Biochemist: The target is NPY3, a phototropic-responsive NPH3 family protein from Arabidopsis thaliana: DWWVEDLAELSIDLFKRVVSTIRRKGGVLPEVIGEALEVYAAKRIPGFMIQNDDNDDEEDVMEQRSLLETLVSMLPSEKQSVSCGFLIKLLKSSVSFECGEEERKELSRRIGEKLEEANVGDLLIRAPEGGETVYDIDIVETLIDEFVTQTEKRDELDCSDDINDSSKANVAKLIDGYLAEISRIETNLSTTKFITIAEKVSTFPRQSHDGVYRAIDMFLKQHPGITKSEKKSSSKLMDCRKLSPEACAHAVQNERLPLRVVVQILFFEQVR

The starting binder is a nanobody, numbered sequentially rather than by an antibody scheme: AVQLQASGGGFVQPGGSLRLSCAASGFEFDNYDMNWFRQAPGKEREFVSSISSSGYSTYYADSVKGRFTISRDNSKNTVYLQMNSLRAEDTATYYCAAQWGYEPSEYQYWGQGTQVTVSS

Computed backbone of the complex, before any changes:
């Protein structure tokens, strides 16, 4: 809508007052409010649209934090009002500008509602300085937990089974890809963290377990120092019966896998 | 059946641009890294570029860095190579290949290639 760009010229205080008045009177769809917020953020938050992690900090970091916290407080509650991509950009900015816990919690909850819309790259959120890893893995865990919590509520209502299965399948594919990518990048990723994340989506429907296998293989390759017990625990994440013929062919030649897993795959391949 | 259909090649003047596409079918595209290779007549096939299965990580041969950009669209099962500032030495048949892991020899499926000719 054309007036949305005009609102982006206002100070944050005036913007908030105008948007609040519009919402109070009604007659404007939540999606239009979401658009107004997105246009405002794109104009006023440095690097927002480019997804630049450059923190060329000025004394106005506190001003940007306040602006961001205000925008988060203004988000319409309706799921369709804002995109997952916009929410993730807000979350990335909230980390960069050190927004309060309440704002990050709300963003995480909202992202969890729409997690199936995310890409692997969206989940690669820079960790705070001094962390063990380049990317923040705990924040992704939180997003998955929010998704799981919300899908469990919908399952209890017994009225969205097909939609929930489609969303779960998309999230499973997303998280399998994320685990493969983060395993490639992070030399300090612990076996416990890898398994914890994978288990959150282990029961979700999948066309095959090829993605799970690939994530496990990437992890094993990049972490050659892990113990035999850790290898065994990681390998249990996949169901060998659900591997495609192509994945089975790869796996039976894979020296990184425990021998018992290879034997199991050979057995199941014969009975197909 | 696995298919990798490369297209977008052609004749172009030095300094020009081309965009190659490689459409995939018959396998779970999202589980594969995608690669571009090229081969000029009488020369060995050489690596050009690769992109991870998620699209996040990209790699380029030194000879094409800054001029070529690889991308992928997993919803369309397609990988792309945007080639800018083309030079005569870029003349080759360009092949796309699917790769299971990040080791070059693992589970490669190959396309038929598309010809790129750079000449004044």
């Amino acid at each position: 809508d054309w007036w949305v760009e005009d609102l982006a010229e206002l100070s944050i205080d005036l913007f908030k007052r105008v948007v609040s008045t519009i919402r109070r009177k009604g007659g404007v769809l939540p999606e239009v409010i979401g658009e107004a917020l997105e246009v405002y953020a794109a104009k006023r938050i440095p690097g927002f649209m480019i997804q630049n992690d450059d923190n060329d900090d000025e004394e106005d970091v506190m001003e940007q934090r306040s602006l961001l916290e205000t925008l988060v407080s203004m988000l319409p509650s309706e799921k369709q009002s804002v995109s997952c991509g916009f929410l993730i950009k807000l979350l990335k900015s909230s980390v960069s500008f050190e927004c309060g816990e309440e704002e990050r919690k709300e963003l995480s909850r909202r992202i969890g509602e729409k997690l199936e819309e995310a890409n692997v790259g969206d989940l690669l959120i820079r960790a705070p300085e001094g962390g063990e890893t380049v990317y923040d893995i705990d924040i992704v865990e939180t997003l998955i937990d929010e998704f799981v919590t919300q899908t469990e509520k919908r399952d209890e209502l017994d009225c969205s089974d097909d939609i929930n299965d489609s969303s779960k399948a998309n999230v499973a594919k997303l998280i399998d890809g994320y685990l493969a990518e983060i395993s490639r990048i992070e030399t300090n990723l612990s076996t416990t963290k890898f398994i914890t994340i994978a288990e959150k989506v282990s029961t979700f429907p999948r066309q095959s377990h090829d993605g799970v296998y690939r994530a496990i293989d990437m992890f094993l390759k990049q972490h050659p120092g892990i113990t035999k017990s850790e290898k065994k625990s990681s390998s249990k994440l996949m169901d060998c019966r659900k591997l495609s013929p192509e994945a089975c062919a790869h796996a039976v030649q894979n020296e990184r896998l425990p021998l018992r897993v290879v034997v199991q795959i050979l057995f199941f391949e014969q009975v197909r | 059946a696995v298919q990798l259909q490369a297209s977008g090649g052609g004749f172009v003047q030095p300094g020009g641009s081309l965009r190659l596409s490689c459409a995939a079918s018959g396998f779970e595209f999202d589980n594969y890294d995608m690669n571009w290779f090229r081969q000029a007549p009488g020369k060995e096939r050489e690596f050009v570029s690769s992109i991870s299965s998620s699209g996040y990580s990209t790699y380029y041969a030194d000879s094409v860095k800054g001029r070529f950009t690889i991308s992928r669209d997993n919803s369309k099962n397609t990988v792309y190579l945007q080639m800018n500032s083309l030079r005569a030495e870029d003349t080759a048949t360009y092949y796309c290949a699917a790769q299971w892991g990040y080791e070059p020899s693992e589970y490669q499926y190959w396309g038929q290639g598309t010809q790129v000719t750079v000449s004044s």

Where does it sit?

Structural biologist: On a mostly helical surface. Target residues V120, G121, L124, Y135 and I185 form a largely nonpolar patch, while E181, R184, D210, R214, K221 and E246 supply charge. The structures, like every gain, loss or tie we discuss, are computed rather than measured.

Biochemist: Is P104D, in the nanobody's CDR3, likely to strengthen binding?

Structural biologist: Yes, likely, and this variant becomes the parent sequence. Neither residue keeps contact with the target. Elsewhere, binder E28 loses an unfavorable approach to target D210, but two hydrogen bonds also disappear, so the contacts don't clearly explain the gain.

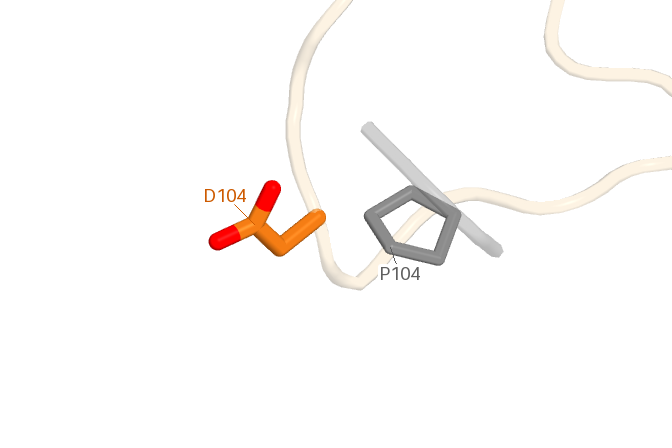
P104D is shown with the old side chain gray and the new orange; target residues, otherwise blue, are too distant to appear. Each close-up shows one of several predicted models, with close polar atoms joined by dashes; some don't hold up in repeat predictions, and the text doesn't count them.

Biochemist: Does Y32K/Y109N compromise recognition of the target?

Structural biologist: No, predicted recognition is essentially unaffected, and the parent sequence stays. Both tyrosines hydrogen-bond to target E246. The CDR1 lysine substitutes a salt bridge, while the CDR3 asparagine hardly reaches it, so the effects may cancel.

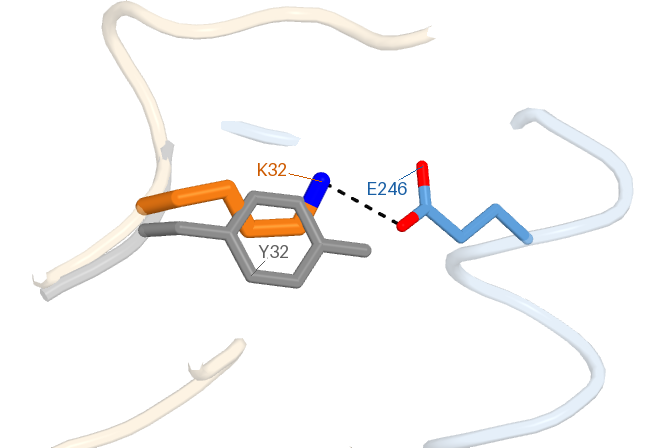
Y32K is shown beside target E246.

Biochemist: Is the nanobody a worse binder after W100Q/E103D?

Structural biologist: Yes, it is predicted to bind far worse, so both edits are dropped. In CDR3, W100 lies against target D210, Y213, R214, A247 and H250, which glutamine only grazes. Shortening binder E103 keeps its salt bridge to target R256, but loses the one to K221 and brings negative charge near D217. Either edit could be costly.

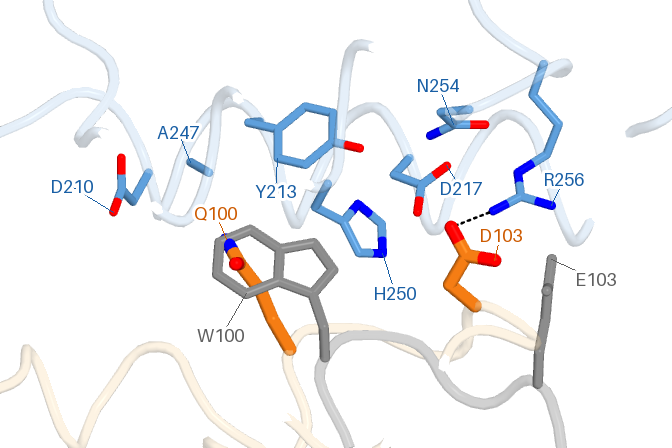
W100Q/E103D is shown with target D210, Y213, D217, H250 and R256.

Biochemist: Is W100F/D104P likely to strengthen binding?

Structural biologist: Yes, the predicted gain is large, and this becomes the parent sequence. Phenylalanine keeps tryptophan's packing partners and the backbone hydrogen bond to target R214. Position 104 returns to proline, still without steady contact, so W100F alone separates this variant from the start and earns the credit. The smaller ring may simply fit better.

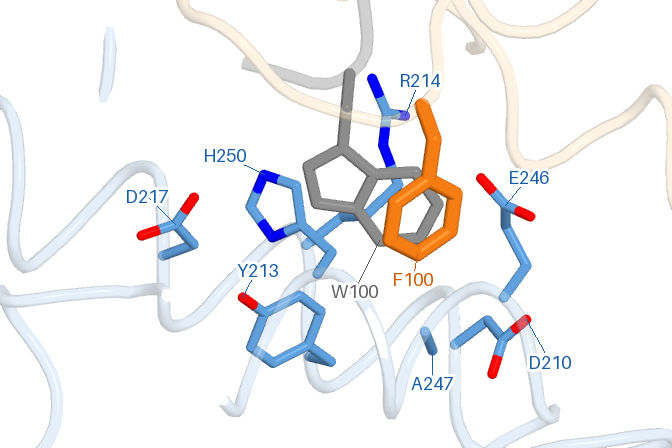
W100F is shown among target D210, Y213, R214, A247 and H250.

Biochemist: Does E28D/N35G/S53G compromise recognition?

Structural biologist: No, modelled recognition is about the same, and nothing carries forward. In CDR1, the shorter D28 gives up hydrogen bonds to target Q207 and S208 but escapes the like charge of D210, while position 35 has no lasting contact either way. In CDR2, glycine loses serine's hydrogen bond to target R214, which appears dispensable in this combination.

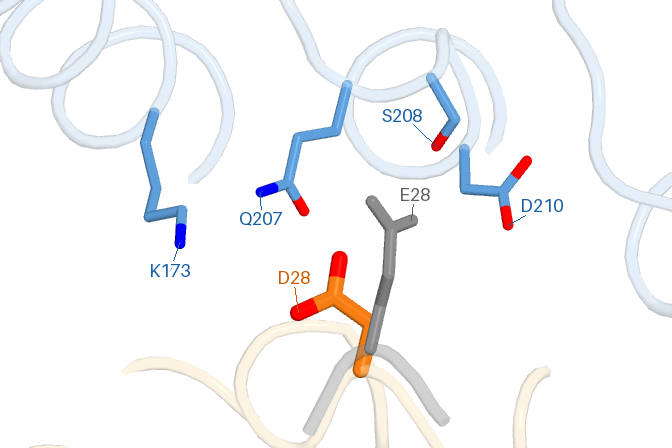
E28D is shown with target K173, Q207, S208 and D210.

Biochemist: Does S53Q make a worse binder than the parent sequence?

Structural biologist: No, it is expected to bind about equally, so serine stays. Glutamine also hydrogen-bonds to target R214, suggesting that a longer polar side chain can do the same job.

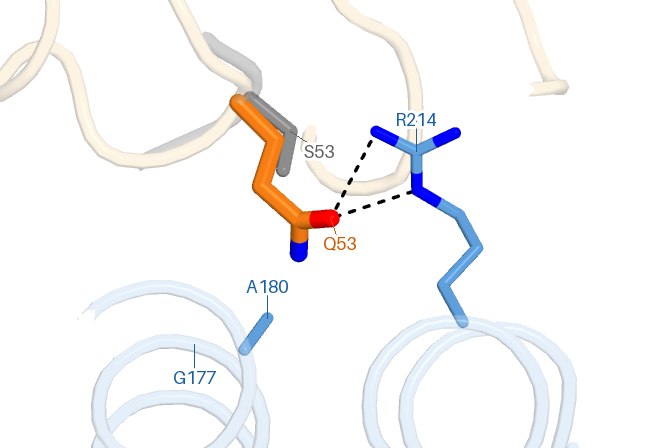
S53Q is shown with target G177, A180 and R214.

Biochemist: Is N35G/S53M likely to strengthen binding?

Structural biologist: No, it probably weakens it greatly, and the variant is discarded. Binder position 35 remains out of contact, while methionine trades the hydrogen bond to target R214 for packing against G177 and R214. Since variants with glycine or glutamine at 53 hold up, neither the missing bond nor length alone explains this. Nonpolar bulk beside a charged arginine may be the trouble.

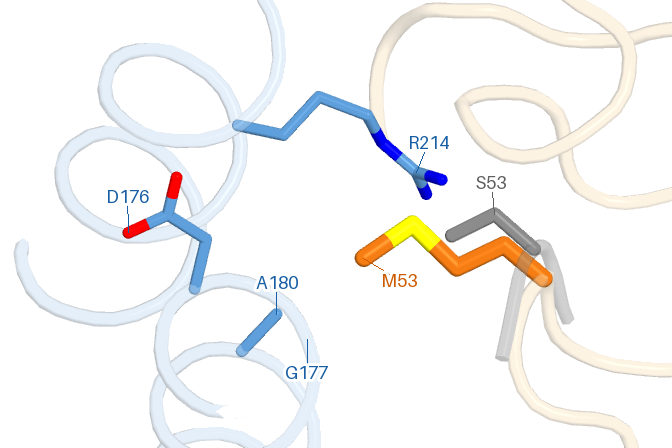
S53M is shown with target D176, G177, A180 and R214.

Biochemist: Does D33E/Y59W/F100R/Y102W compromise recognition?

Structural biologist: Yes, predicted recognition suffers severely, and the parent sequence stands. The variant cannot be placed reliably, so its contacts are unknown. Beforehand, binder D33 pairs with target R214, binder Y59 brushes target R184, and binder F100 and Y102 both rest against target R214. Arginine at 100 might repel that residue, but four simultaneous edits leave the cause open.

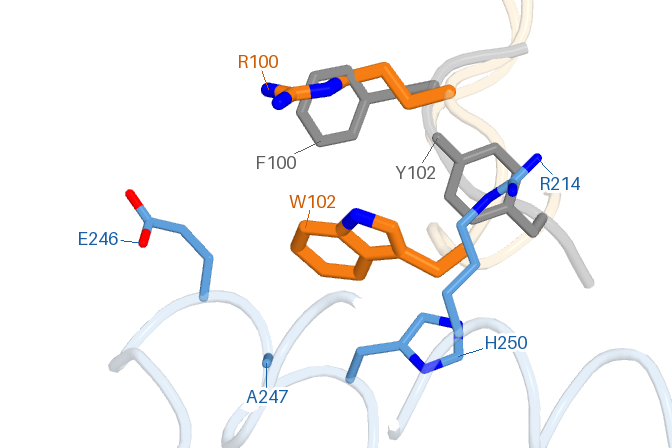
Y102W and F100R are shown with target R214, E246, A247 and H250, with the old binder overlaid on the new pose.

Biochemist: Is the nanobody a worse binder after N35G alone?

Structural biologist: No, computed binding is about the same, and the edit is not adopted. Neither residue steadily touches the target, though contacts shift elsewhere. This points to methionine as the likely liability in N35G/S53M.

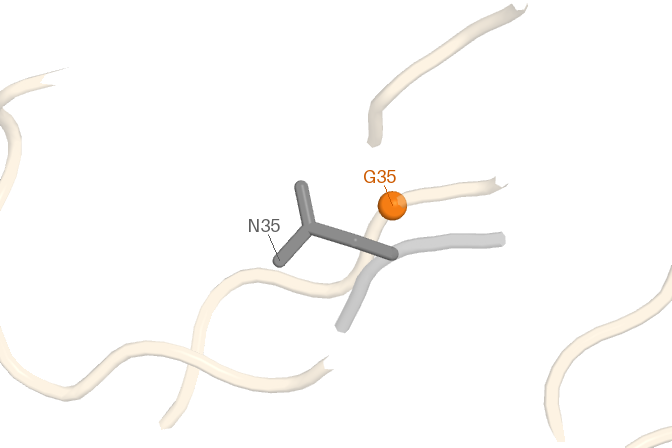
N35G is shown with no target residue near enough to draw.

Biochemist: Is E28D/N35G/Y56W/Y107F/Q108N likely to strengthen binding?

Structural biologist: Yes, likely, though only slightly, and all five edits enter the parent sequence. In CDR2, tryptophan keeps tyrosine's packing against target G121, L124 and E181, and lies against Y135 instead of hydrogen-bonding to it. A broader ring may suit that patch. Binder D28 again sheds its hydrogen bonds and the nearby like charge, while positions 35, 107 and 108 have no stable contact. Binder Y32 and Y109 gain contacts with target E246. No single edit can take the credit.

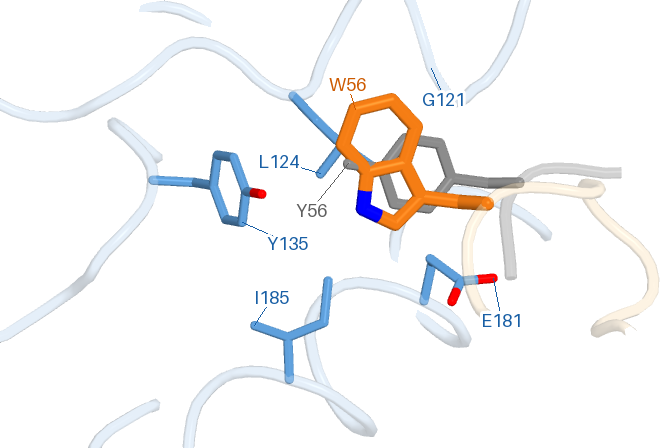
Y56W is shown with target G121, L124, Y135, E181 and I185.

Biochemist: Does N31D/S53E/W56Y compromise recognition?

Structural biologist: Yes, predicted recognition slips slightly, so the edits are left behind. Binder E53 forms a salt bridge with target R214, but D31 in CDR1 loses asparagine's packing there and puts an acid near target D210. Tyrosine at 56 restores the hydrogen bond to target Y135 in place of packing against it. Repulsion or the smaller ring may outweigh the added attraction.

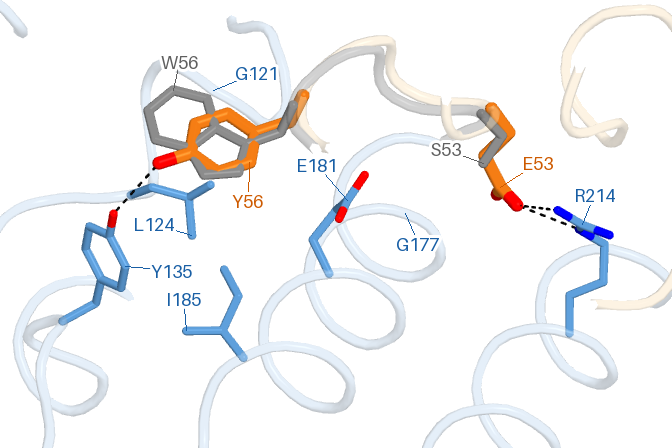
W56Y and S53E are shown with target L124, Y135, E181 and R214.

Biochemist: Does N31Q/D33E make a worse binder than the parent sequence?

Structural biologist: No, modelled binding is similar, and the parent sequence is retained. Glutamine keeps the contacts with target R214 and adds a hydrogen bond to the backbone of G211. Glutamate preserves both salt bridges, to target R184 and R214, suggesting that either acid serves here.

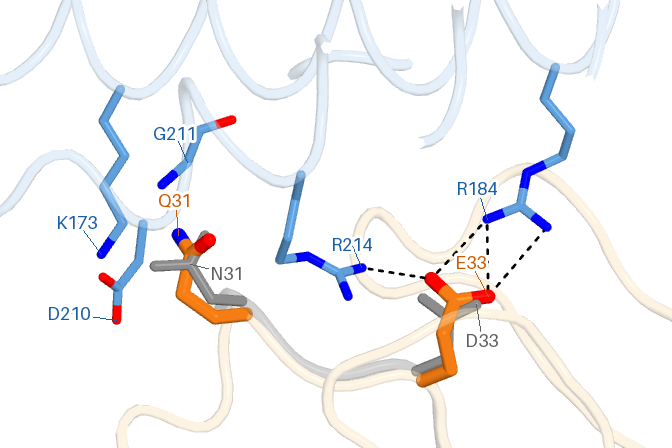
N31Q/D33E is shown with target R184, D210, G211 and R214.

Biochemist: Is G35S/N108Q likely to strengthen binding?

Structural biologist: No, it is probably neutral, and neither edit is kept. Neither position holds a target contact before or after, and the gains and losses elsewhere seem to balance.

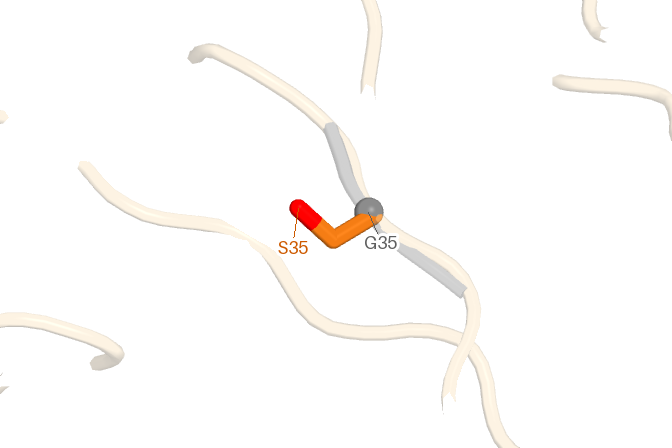
G35S is shown with no target residue within drawing range.

Biochemist: Does S105G/N108Q, in CDR3, compromise recognition?

Structural biologist: No, predicted recognition hardly changes, so the parent sequence stays. Binder position 105 remains clear of the target. Glutamine at 108 reaches target E246 with a hydrogen bond, but shifts in packing elsewhere may offset it.

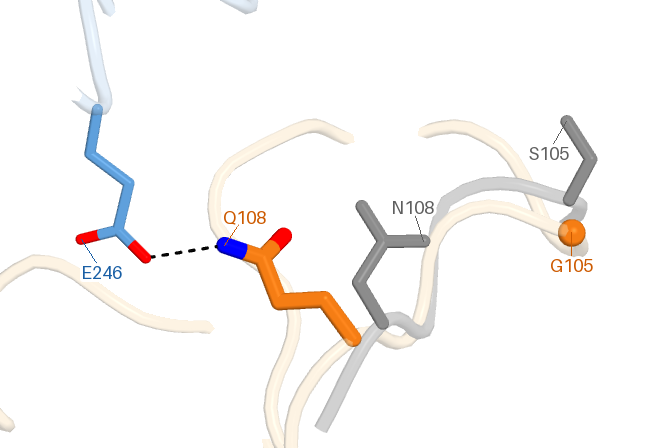
S105G/N108Q is shown with target E246.

Biochemist: Which design comes out best overall?

Structural biologist: The one carrying E28D/N35G/Y56W/W100F/Y107F/Q108N, with a confidently modelled interface and far better predicted binding than the start: AVQLQASGGGFVQPGGSLRLSCAASGFDFDNYDMGWFRQAPGKEREFVSSISSSGWSTYYADSVKGRFTISRDNSKNTVYLQMNSLRAEDTATYYCAAQFGYEPSEFNYWGQGTQVTVSS

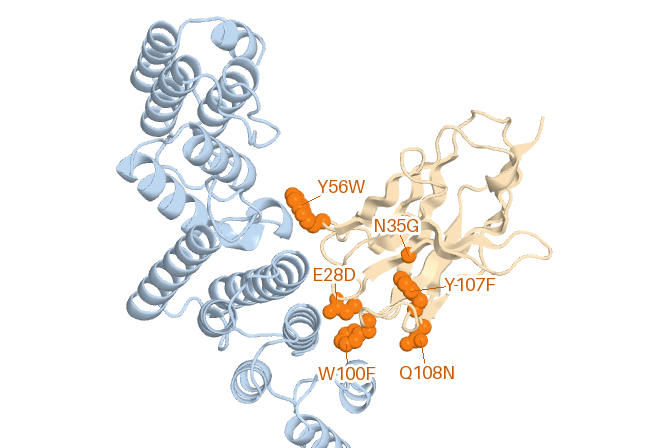
The final complex is shown with the target pale blue, the binder pale orange and side chains differing from the start as orange spheres.

Biochemist: What does this target want from a binder?

Structural biologist: Most clearly, the predictions favor an aromatic ring at binder position 100, phenylalanine over tryptophan, against target Y213, R214, A247 and H250. They also favor an aromatic at 56 beside target L124 and Y135, with tryptophan's edge uncertain, and accept either acid at 33 for target R184 and R214. Binder position 53 suits a small or uncharged polar residue.

The favored model also has binder serines 52, 54 and 57 hydrogen-bonding to target E181, binder Y102 against target M218, and binder E103 paired with target K221 and R256, though no variant isolates these contributions. The predictions argue against methionine at 53 and, less certainly because the edits come in groups, against glutamine or arginine at 100 and new acidic contacts near target D210 or D217.